# Mutating a minibinder along the strand of an N-acetyltransferase

An exposed β-strand poses two chemical problems: its backbone needs hydrogen-bond partners, and its side chains can demand very different neighbours. In this N-acetyltransferase from Edaphobacter, the site centred on a strand where positively charged lysine and arginines alternated with greasy valine and isoleucine. Every effect described here was computed by scoring the interface of a predicted structure, and neither structures nor outcomes were measured.

Target sequence: MTKDEMETLIKTKTRNKVRIRHLEQREGDSVAFLSYSIDDPNKMTIWHTEVPLSLQHMGIGGKLVEEAVQMAARDSSYLRIVCPFAKEHLASHPELRDRYAVQLQ

Starting binder: GPEIRPNEIDGDVDIDEDMTAEEIVQAAIDKALEIAEEYRDEPEYRNMPLSFEIEKPDGEVKEGPLRIMENGEVSEEDKEALIELAEEYLESVQ

Here is the predicted structure of the unmutated complex.
């Protein structure tokens, strides 16, 4: 393999991406979701939670937050919370932080 | 009823060793705007923060947030962090 071929292979293998990540629960045409990012291998940020009117009053928003917390705990990530709903949910449910041993930033 | 599940959409960003860090970040922003336009009519993708993931030759992956604000611009905090990420990448390929 020539040096030029090796350099081409390395460039191909190190392809880089822009990504959108969310957790979702879909019911028919309605979708409730929580958007997040992985800012570093050890850091997860919760940005936004949205539950459409048709899915409200079913606890889905809280379930989305709880799943995000479990994901951060499973990956041993620090959890940064920008989303106001997720902040309030964790503030009113301190047992979630303790149960999963998630470190907040 | 359906379970909560993760979902991802990604787009490749072509990076060249001859690019400056600013050019790399601009390429990531251009791809992010392309994805945002493609999915503009879907509520779960509107105003959703993106991230930019860059892989070094040794396989180490670094990632940072890339938020598109309502005015269509990327936050300055994210630009600064992504420039540092791109500079680190450029050092790794020299």
């Amino acid at each position: 393999m020539t040096k030029d071929e090796m350099e081409t292979l390395i460039k191909t293998k190190t392809r880089n991406k822009v990504r959108i990540r969310h957790l979702e629960q879909r019911e028919g045409d309605s979708v409730a979701f929580l958007s997040y990012s992985i800012d570093d291998p050890n850091k997860m940020t919760i940005w936004h939670t949205e539950v459409p009117l048709s899915l409200q009053h079913m606890g889905i928003g809280g379930k989305l937050v709880e799943e995000a917390v479990q994901m951060a705990a499973r990956d041993s990530s620090y959890l940064r919370i920008v989303c106001p709903f997720a902040k309030e949910h964790l503030a009113s449910h301190p047992e979630l932080r303790d149960r999963y041993a998630v470190q907040l930033q | 009823g359906p379970e909560i599940r993760p979902n991802e959409i990604d787009g490749d960003v072509d990076i060249d060793e001859d690019m400056t860090a600013e050019e790399i970040v601009q390429a990531a922003i251009d791809k992010a705007l392309e994805i945002a336009e493609e999915y503009r009519d879907e509520p779960e993708y509107r105003n959703m923060p993106l991230s930019f993931e860059i892989e070094k030759p040794d396989g180490e992956v670094k990632e940072g947030p890339l938020r598109i604000m309502e005015n269509g611009e990327v936050s300055e905090e994210d630009k600064e962090a992504l420039i540092e990420l791109a500079e680190e990448y450029l050092e790794s390929v020299q």

The binder's first strand paired with target Val18 through Glu24, and its second with target Lys17 and Arg19. Each round mutated the best binder so far, called the parent sequence.

## Round 1: Glu44 to Tyr

Binder loop residue Glu44 formed a salt bridge with target Arg26 and touched Val31 and Phe33, but sat near the like-charged Glu24. Under this mutation, the predicted interface became stronger. Tyr44 kept the nonpolar contacts and hydrogen-bonded to target Glu24 and Arg26, probably relieving the repulsion. It was carried forward.

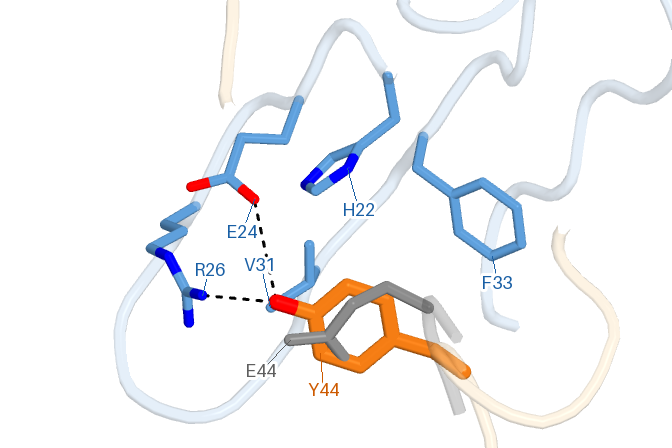
Glu44 to Tyr near target Glu24, Arg26 and Phe33, with the old side chain gray, the new one orange and target residues blue. Throughout, dashed lines are the polar contacts of just the one model drawn; the text goes by what most predictions agree on, which may be fewer bonds.

## Round 2: Ile4 to Lys, Pro6 to Tyr, Gly64 to Tyr

Binder Ile4 lay against target Gln25 and helix residues Lys63, Leu64 and Glu67. Pro6 touched target Leu23, while Gly64 had no steady partner. The variant was likely a far poorer binder than the parent sequence. No reliable pose emerged; a charge beside target Leu64 or crowding by either tyrosine could have been responsible.

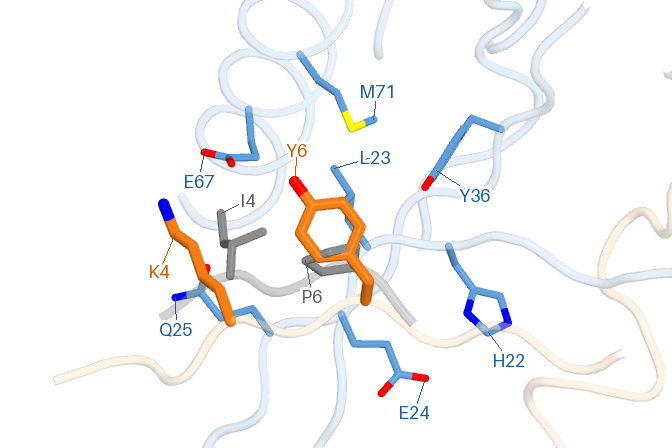
Ile4 to Lys and Pro6 to Tyr near target Leu23, Gln25 and Glu67.

## Round 3: Asn7 to Arg, Tyr44 to Gln, Pro65 to Thr

Binder Asn7 paired through its backbone with target His22, Tyr44 bonded to target Glu24 and Arg26, and Pro65 rested on target Trp47. When these mutations were introduced, the modelled complex was tighter. Arg7 added a salt bridge to target Glu24, Gln44 settled against His22 and Phe33, and Thr65 only grazed Trp47. The credit could not be divided, and all three entered the parent sequence.

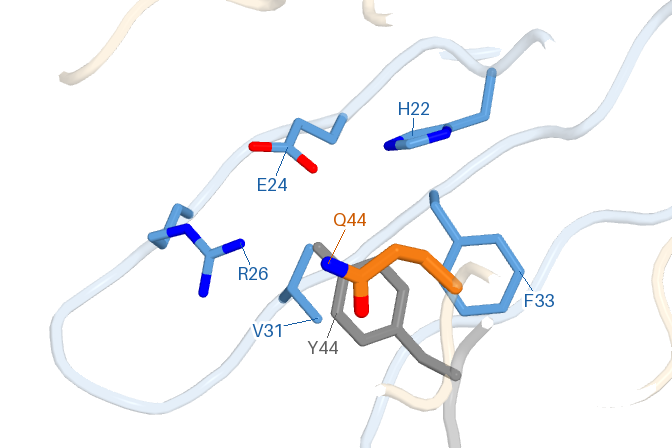
Tyr44 to Gln near target His22, Glu24 and Phe33.

## Round 4: Asp10 to Glu, Ser51 to Glu

Binder Asp10 formed salt bridges with target Lys17 and Arg19, and second-strand Ser51 bonded to the target's Arg19 backbone. The pair weakened the predicted interface and was dropped. Glu10 kept its bridges and Glu51 gained one to target Arg21, while binder Glu53 lost its own to that arginine. The contacts gave no clear explanation.

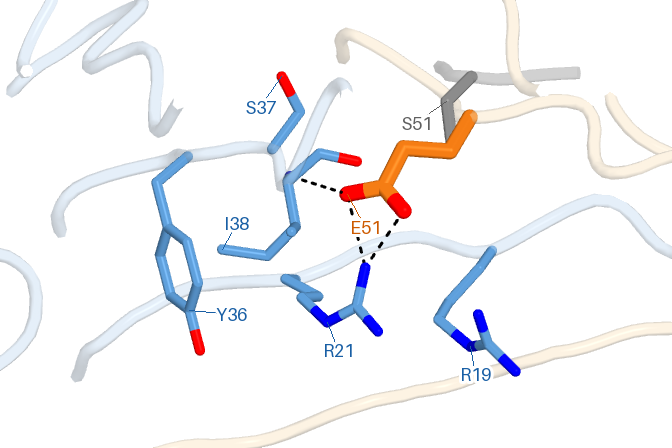
Ser51 to Glu near target Arg19, Arg21 and Ile38.

## Round 5: Arg7 to Ala, Asp12 to Glu, Lys62 to Asp

Binder Arg7 bridged to target Glu24, and Asp12 to target Arg15 and Lys17; Lys62 made no lasting contact. This variant was likely on par with the parent sequence, which stayed. Ala7 kept the backbone pairing, but the salt bridges at both 7 and 12 vanished, suggesting that they were dispensable.

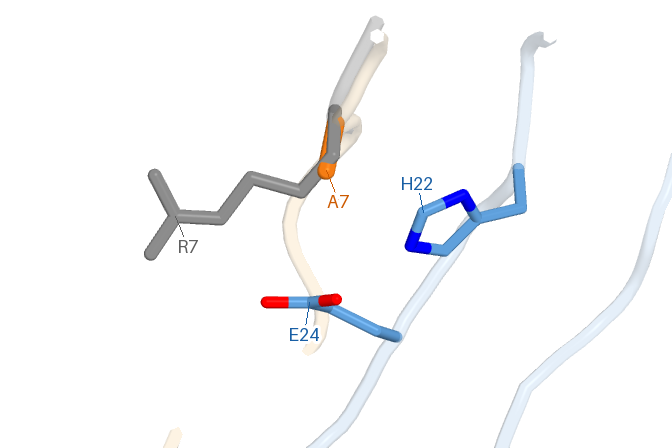
Arg7 to Ala beside target His22 and Glu24.

## Round 6: Ile4 to Leu, Val61 to Lys

Binder Ile4 spanned target Leu23, Gln25 and the helix, whereas third-strand Val61 had no steady target contact. With these mutations, the modelled complex was much weaker. Leu4 kept the helix but lost target Leu23 and Gln25. Isoleucine's branching may have fitted better, although Lys61, still without a partner, could have disturbed the binder's fold.

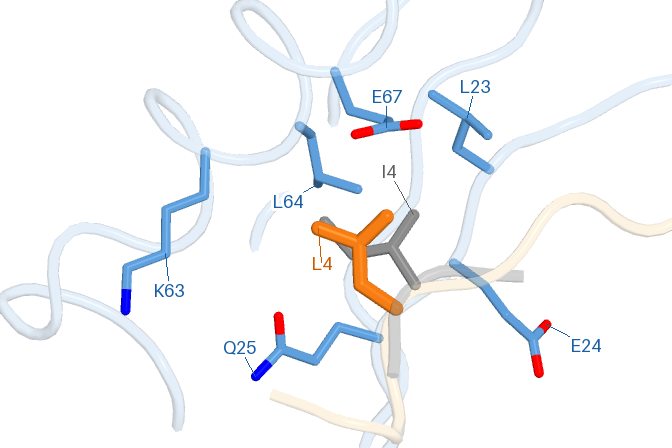
Ile4 to Leu among target Leu23, Gln25 and Leu64.

## Round 7: Met48 to Ala, Ser51 to Glu

Binder loop residue Met48 touched target Phe33, Ser35 and His48, and Ser51 bonded to the target's Arg19 backbone. Under this pair, the predicted interface grew stronger, and both were kept. Ala48 touched target Ile20. Glu51 bridged to target Arg21, lay against Ser37 and hydrogen-bonded to the Ile38 backbone. These contacts plausibly helped, but Glu51 had also appeared in round 4, so its partner mutation evidently mattered.

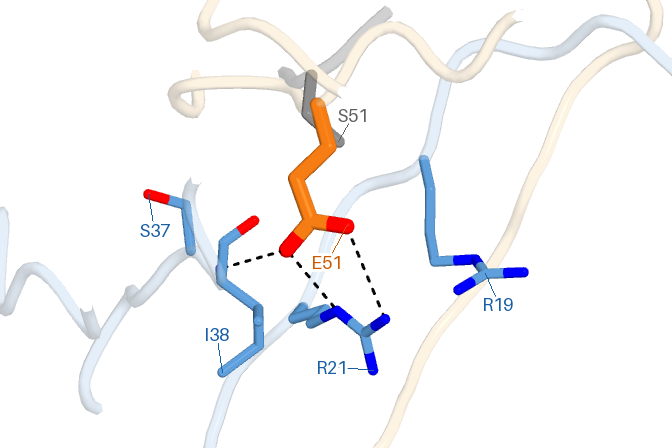
Ser51 to Glu beside target Arg21, Ser37 and Ile38.

## Round 8: Arg7 to Glu, Phe52 to Met

Binder Arg7 bridged to target Glu24, and second-strand Phe52 lay against target Val18. The result was likely a poorer binder than the parent sequence. Glu7 put like charges together, and Met52 lost target Val18. Since alanine had been tolerated at 7, repulsion or lost packing seemed likelier causes than the missing bridge.

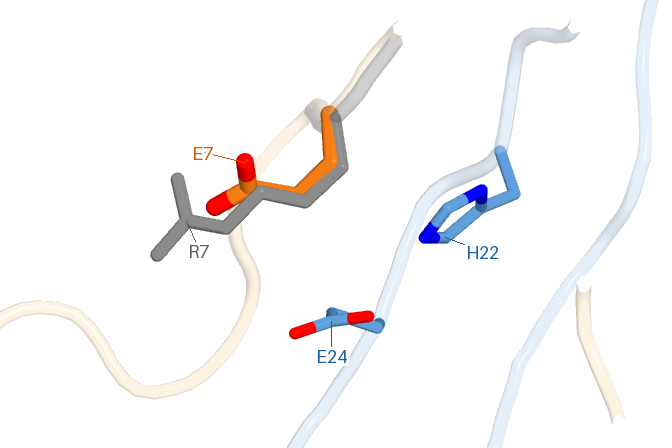
Arg7 to Glu beside target His22 and Glu24.

## Round 9: Asp10 to Asn, Glu51 to Arg, Lys62 to Arg

Binder Asp10 bridged to target Lys17 and Glu51 to target Arg21, while Lys62 had no steady partner. Once these were introduced, the modelled complex was weaker. Both bridges disappeared, though Asn10 hydrogen-bonded to target Arg19 and Arg51 reached target Asp39. Removing acids from this positive surface was a plausible cause.

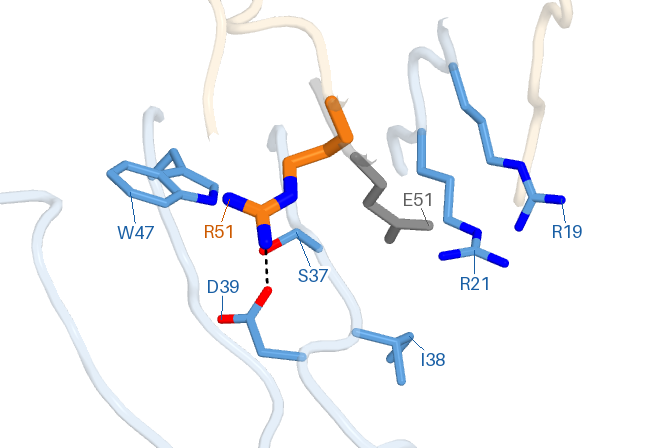
Glu51 to Arg near target Arg21, Ser37 and Asp39.

## Round 10: Pro6 to Glu, Gly11 to Ala, Ile35 to Leu

Binder Pro6 touched target Leu23, Gly11 paired with the target's Val18 backbone, and helical Ile35 brushed target Val18 and Ile20. Under these mutations, the predicted interface became far weaker. Glu6 bridged to target Arg19 and Arg21, Ala11 paired with Asn16, and Leu35 lost contact. The strand had apparently slipped out of register, which new salt bridges did not offset.

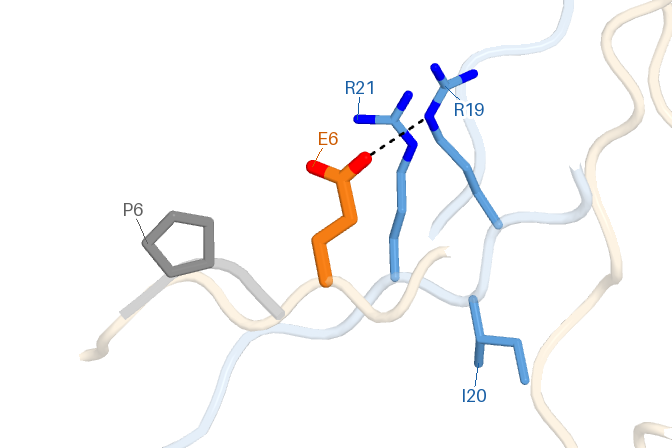
Pro6 to Glu near target Arg19 and Arg21, with the old binder laid onto the new pose.

## Round 11: Pro6 to Glu, Asp10 to Glu

Binder Pro6 rested on target Leu23, and Asp10 on target Lys17 and Arg19. This variant was expected to bind less well than the parent sequence. Here Glu6 stayed by target Leu23 and bridged to Arg74, while Glu10 bridged to Lys17 and Arg19. Binder Leu50 lost target Val18. That lost packing, or the loss of proline's rigidity, may have outweighed the added charge pairs.

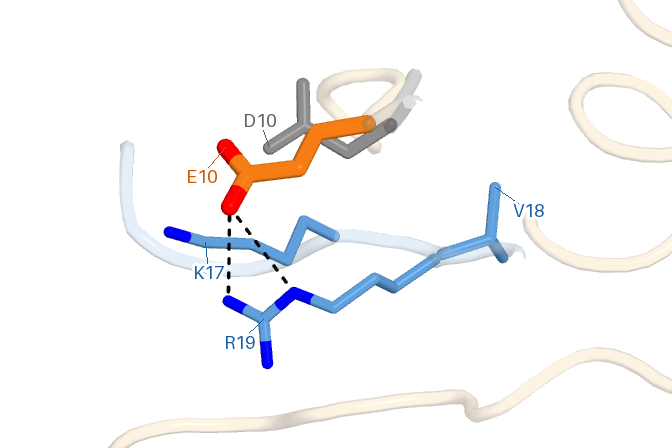
Asp10 to Glu beside target Lys17 and Arg19.

## Round 12: Gly11 to Ala, Ile35 to Leu

Binder Gly11 paired with target Val18, and Ile35 brushed target Val18 and Ile20. With both replaced, the modelled complex was no different, and the parent sequence stayed. Ala11 held the original register and Leu35 still grazed target Val18. This implicated Glu6, at least in combination, in the slip of round 10.

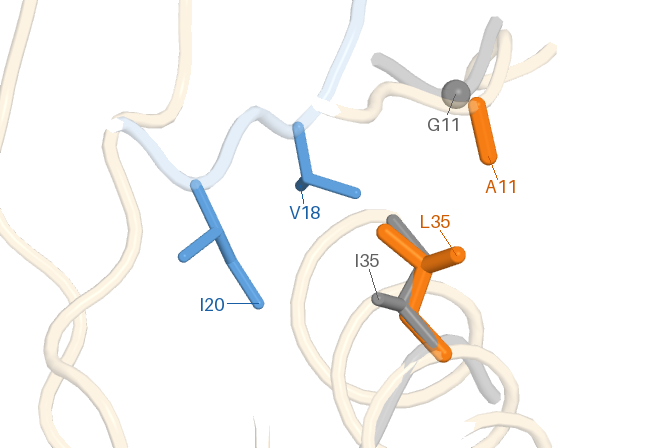
Gly11 to Ala and Ile35 to Leu near target Val18 and Ile20.

## Round 13: Ile35 to Leu, Leu50 to Ile

Binder Leu50, on the second strand, covered target Val18 and Ile20, which Ile35 touched only lightly. The predicted interface became neither stronger nor weaker, so neither mutation was kept. Ile50 covered the same residues, suggesting that either aliphatic shape served.

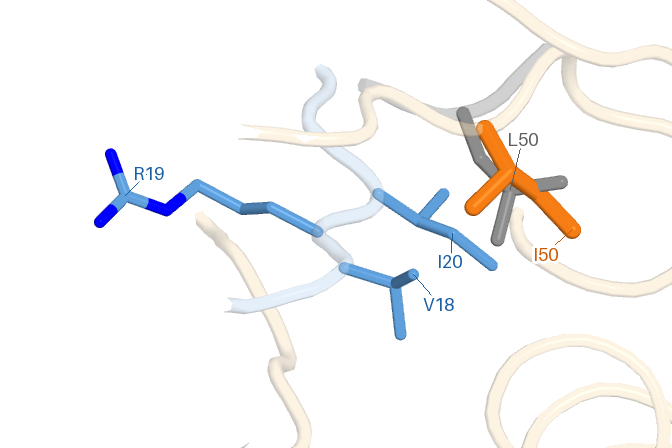
Leu50 to Ile against target Val18 and Ile20.

## Round 14: Ala28 to Asn

Ala28, in the binder's first helix, just reached target Val18. This single mutation likely made a far poorer binder. Asn28 pressed on target Val18 and hydrogen-bonded to Asn16, while binder Glu55 lost its backbone bond to that asparagine. A larger, polar group probably crowded this nonpolar patch.

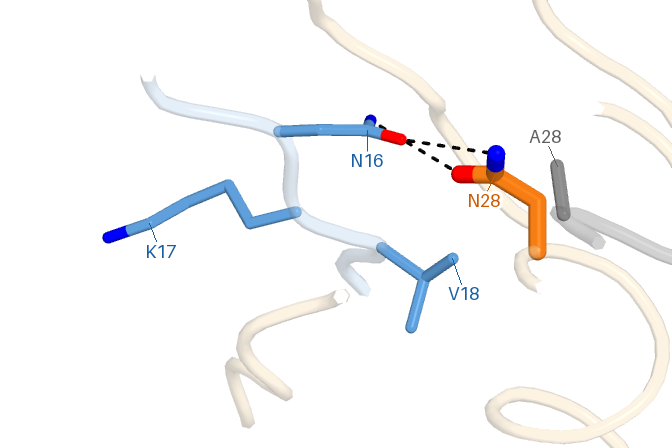
Ala28 to Asn near target Asn16 and Val18.

## Round 15: Glu8 to Pro, Val13 to Pro

Binder Glu8 bridged to target Arg19 and Arg21, and Val13 shared a backbone bond with target Asn16. When the prolines were introduced, the predicted complex was much weaker, with no trustworthy pose. Proline has no amide hydrogen and constrains the backbone, so either could have disrupted pairing; the charge at 8 was also lost.

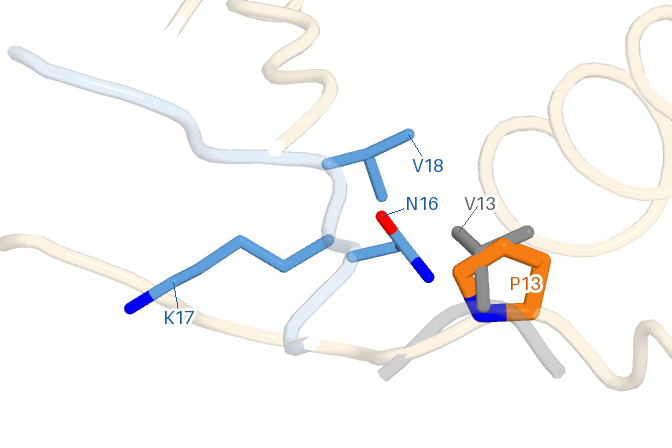
Val13 to Pro near target Asn16 and Lys17, with the variant laid onto the earlier pose.

## Round 16: Pro43 to Ala, Phe52 to Gln, Arg67 to Leu

Binder Pro43, Phe52 and Arg67 touched target Phe33, Val18 and Trp47, respectively. Under these mutations, the predicted interface became far weaker. The binder could not be placed with confidence. A polar glutamine beside target Val18 was one suspect, though it was not isolated.

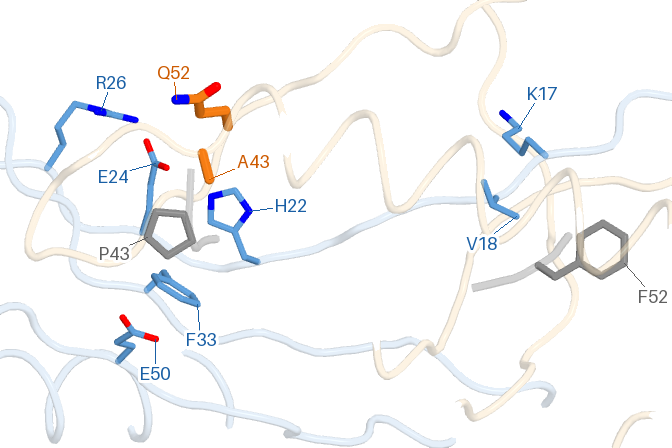
Phe52 to Gln and Pro43 to Ala near target Val18 and Phe33, with the variant laid onto the earlier pose.

## Round 17: Gly11 to Ala

Binder Gly11 met target Val18 through its backbone. The variant was predicted to match the parent sequence and was not adopted. Ala11 kept that hydrogen bond, so there appeared to be room for a methyl group.

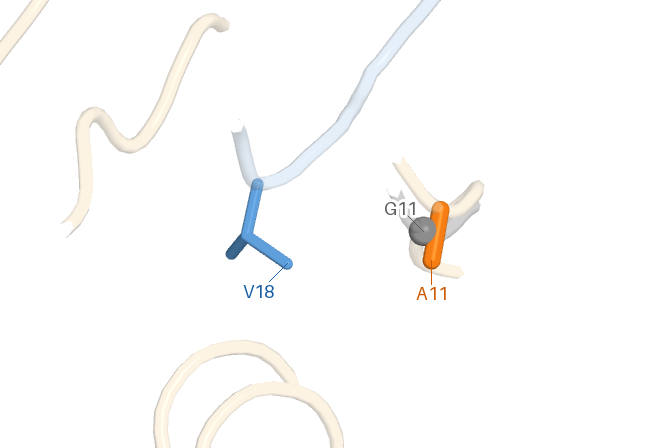
Gly11 to Ala beside target Val18.

## Round 18: Ile15 to Leu, Tyr45 to Gln, Phe52 to Gln

Binder Ile15 touched target Asn16, Tyr45 covered target Ile20 and His22, and Phe52 met target Val18. With these mutations, the modelled complex was much weaker and its pose uncertain. Losing two aromatic rings probably stripped the nonpolar patch of its cover, and perhaps loosened the binder's core.

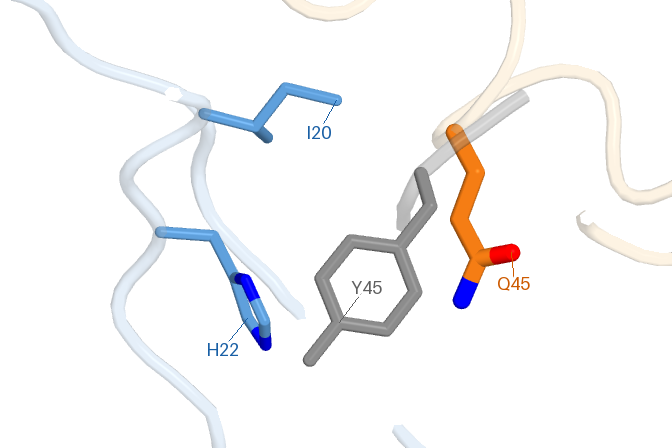
Tyr45 to Gln near target Ile20 and His22, with the variant laid onto the earlier pose.

## What the target wants from a binder

The best design came from round 7 and differed from the start by Arg7, Gln44, Ala48, Glu51 and Thr65. Its interface was confidently modelled, and it was predicted to bind far better.

Final binder: GPEIRPREIDGDVDIDEDMTAEEIVQAAIDKALEIAEEYRDEPQYRNAPLEFEIEKPDGEVKEGTLRIMENGEVSEEDKEALIELAEEYLESVQ

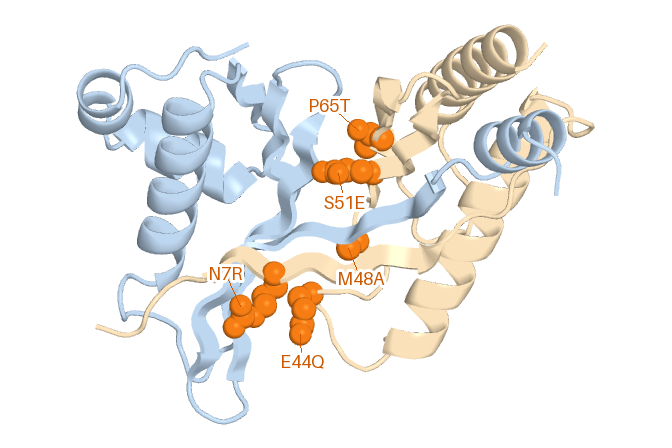
The final complex, with the target pale blue, the binder pale orange and mutated side chains as orange spheres.

The predictions favored two strands paired in register with the target, through binder positions 5, 7, 9, 11 and 13 on one side and 51 and 53 on the other. They favored nonpolar cover for target Val18 and Ile20, supplied by binder Ile9, Tyr45, Phe52 and leucine or isoleucine at 50, with a small residue at 28. Binder Ile4 and Pro6, near target Leu23, were best left alone, although neither was mutated singly.

The favored design set acids at binder positions 8, 10, 51 and 53 against target Lys17, Arg19 and Arg21, with aspartate apparently preferred at 10. Near target Glu24, neutral residues suited position 44, and arginine or alanine suited 7. The predictions argued against acids beside that glutamate, new prolines in the pairing segment, and larger or polar groups at 28, as well as polar replacements for the aromatic cover. Extra salt bridges alone were no guide to predicted strength.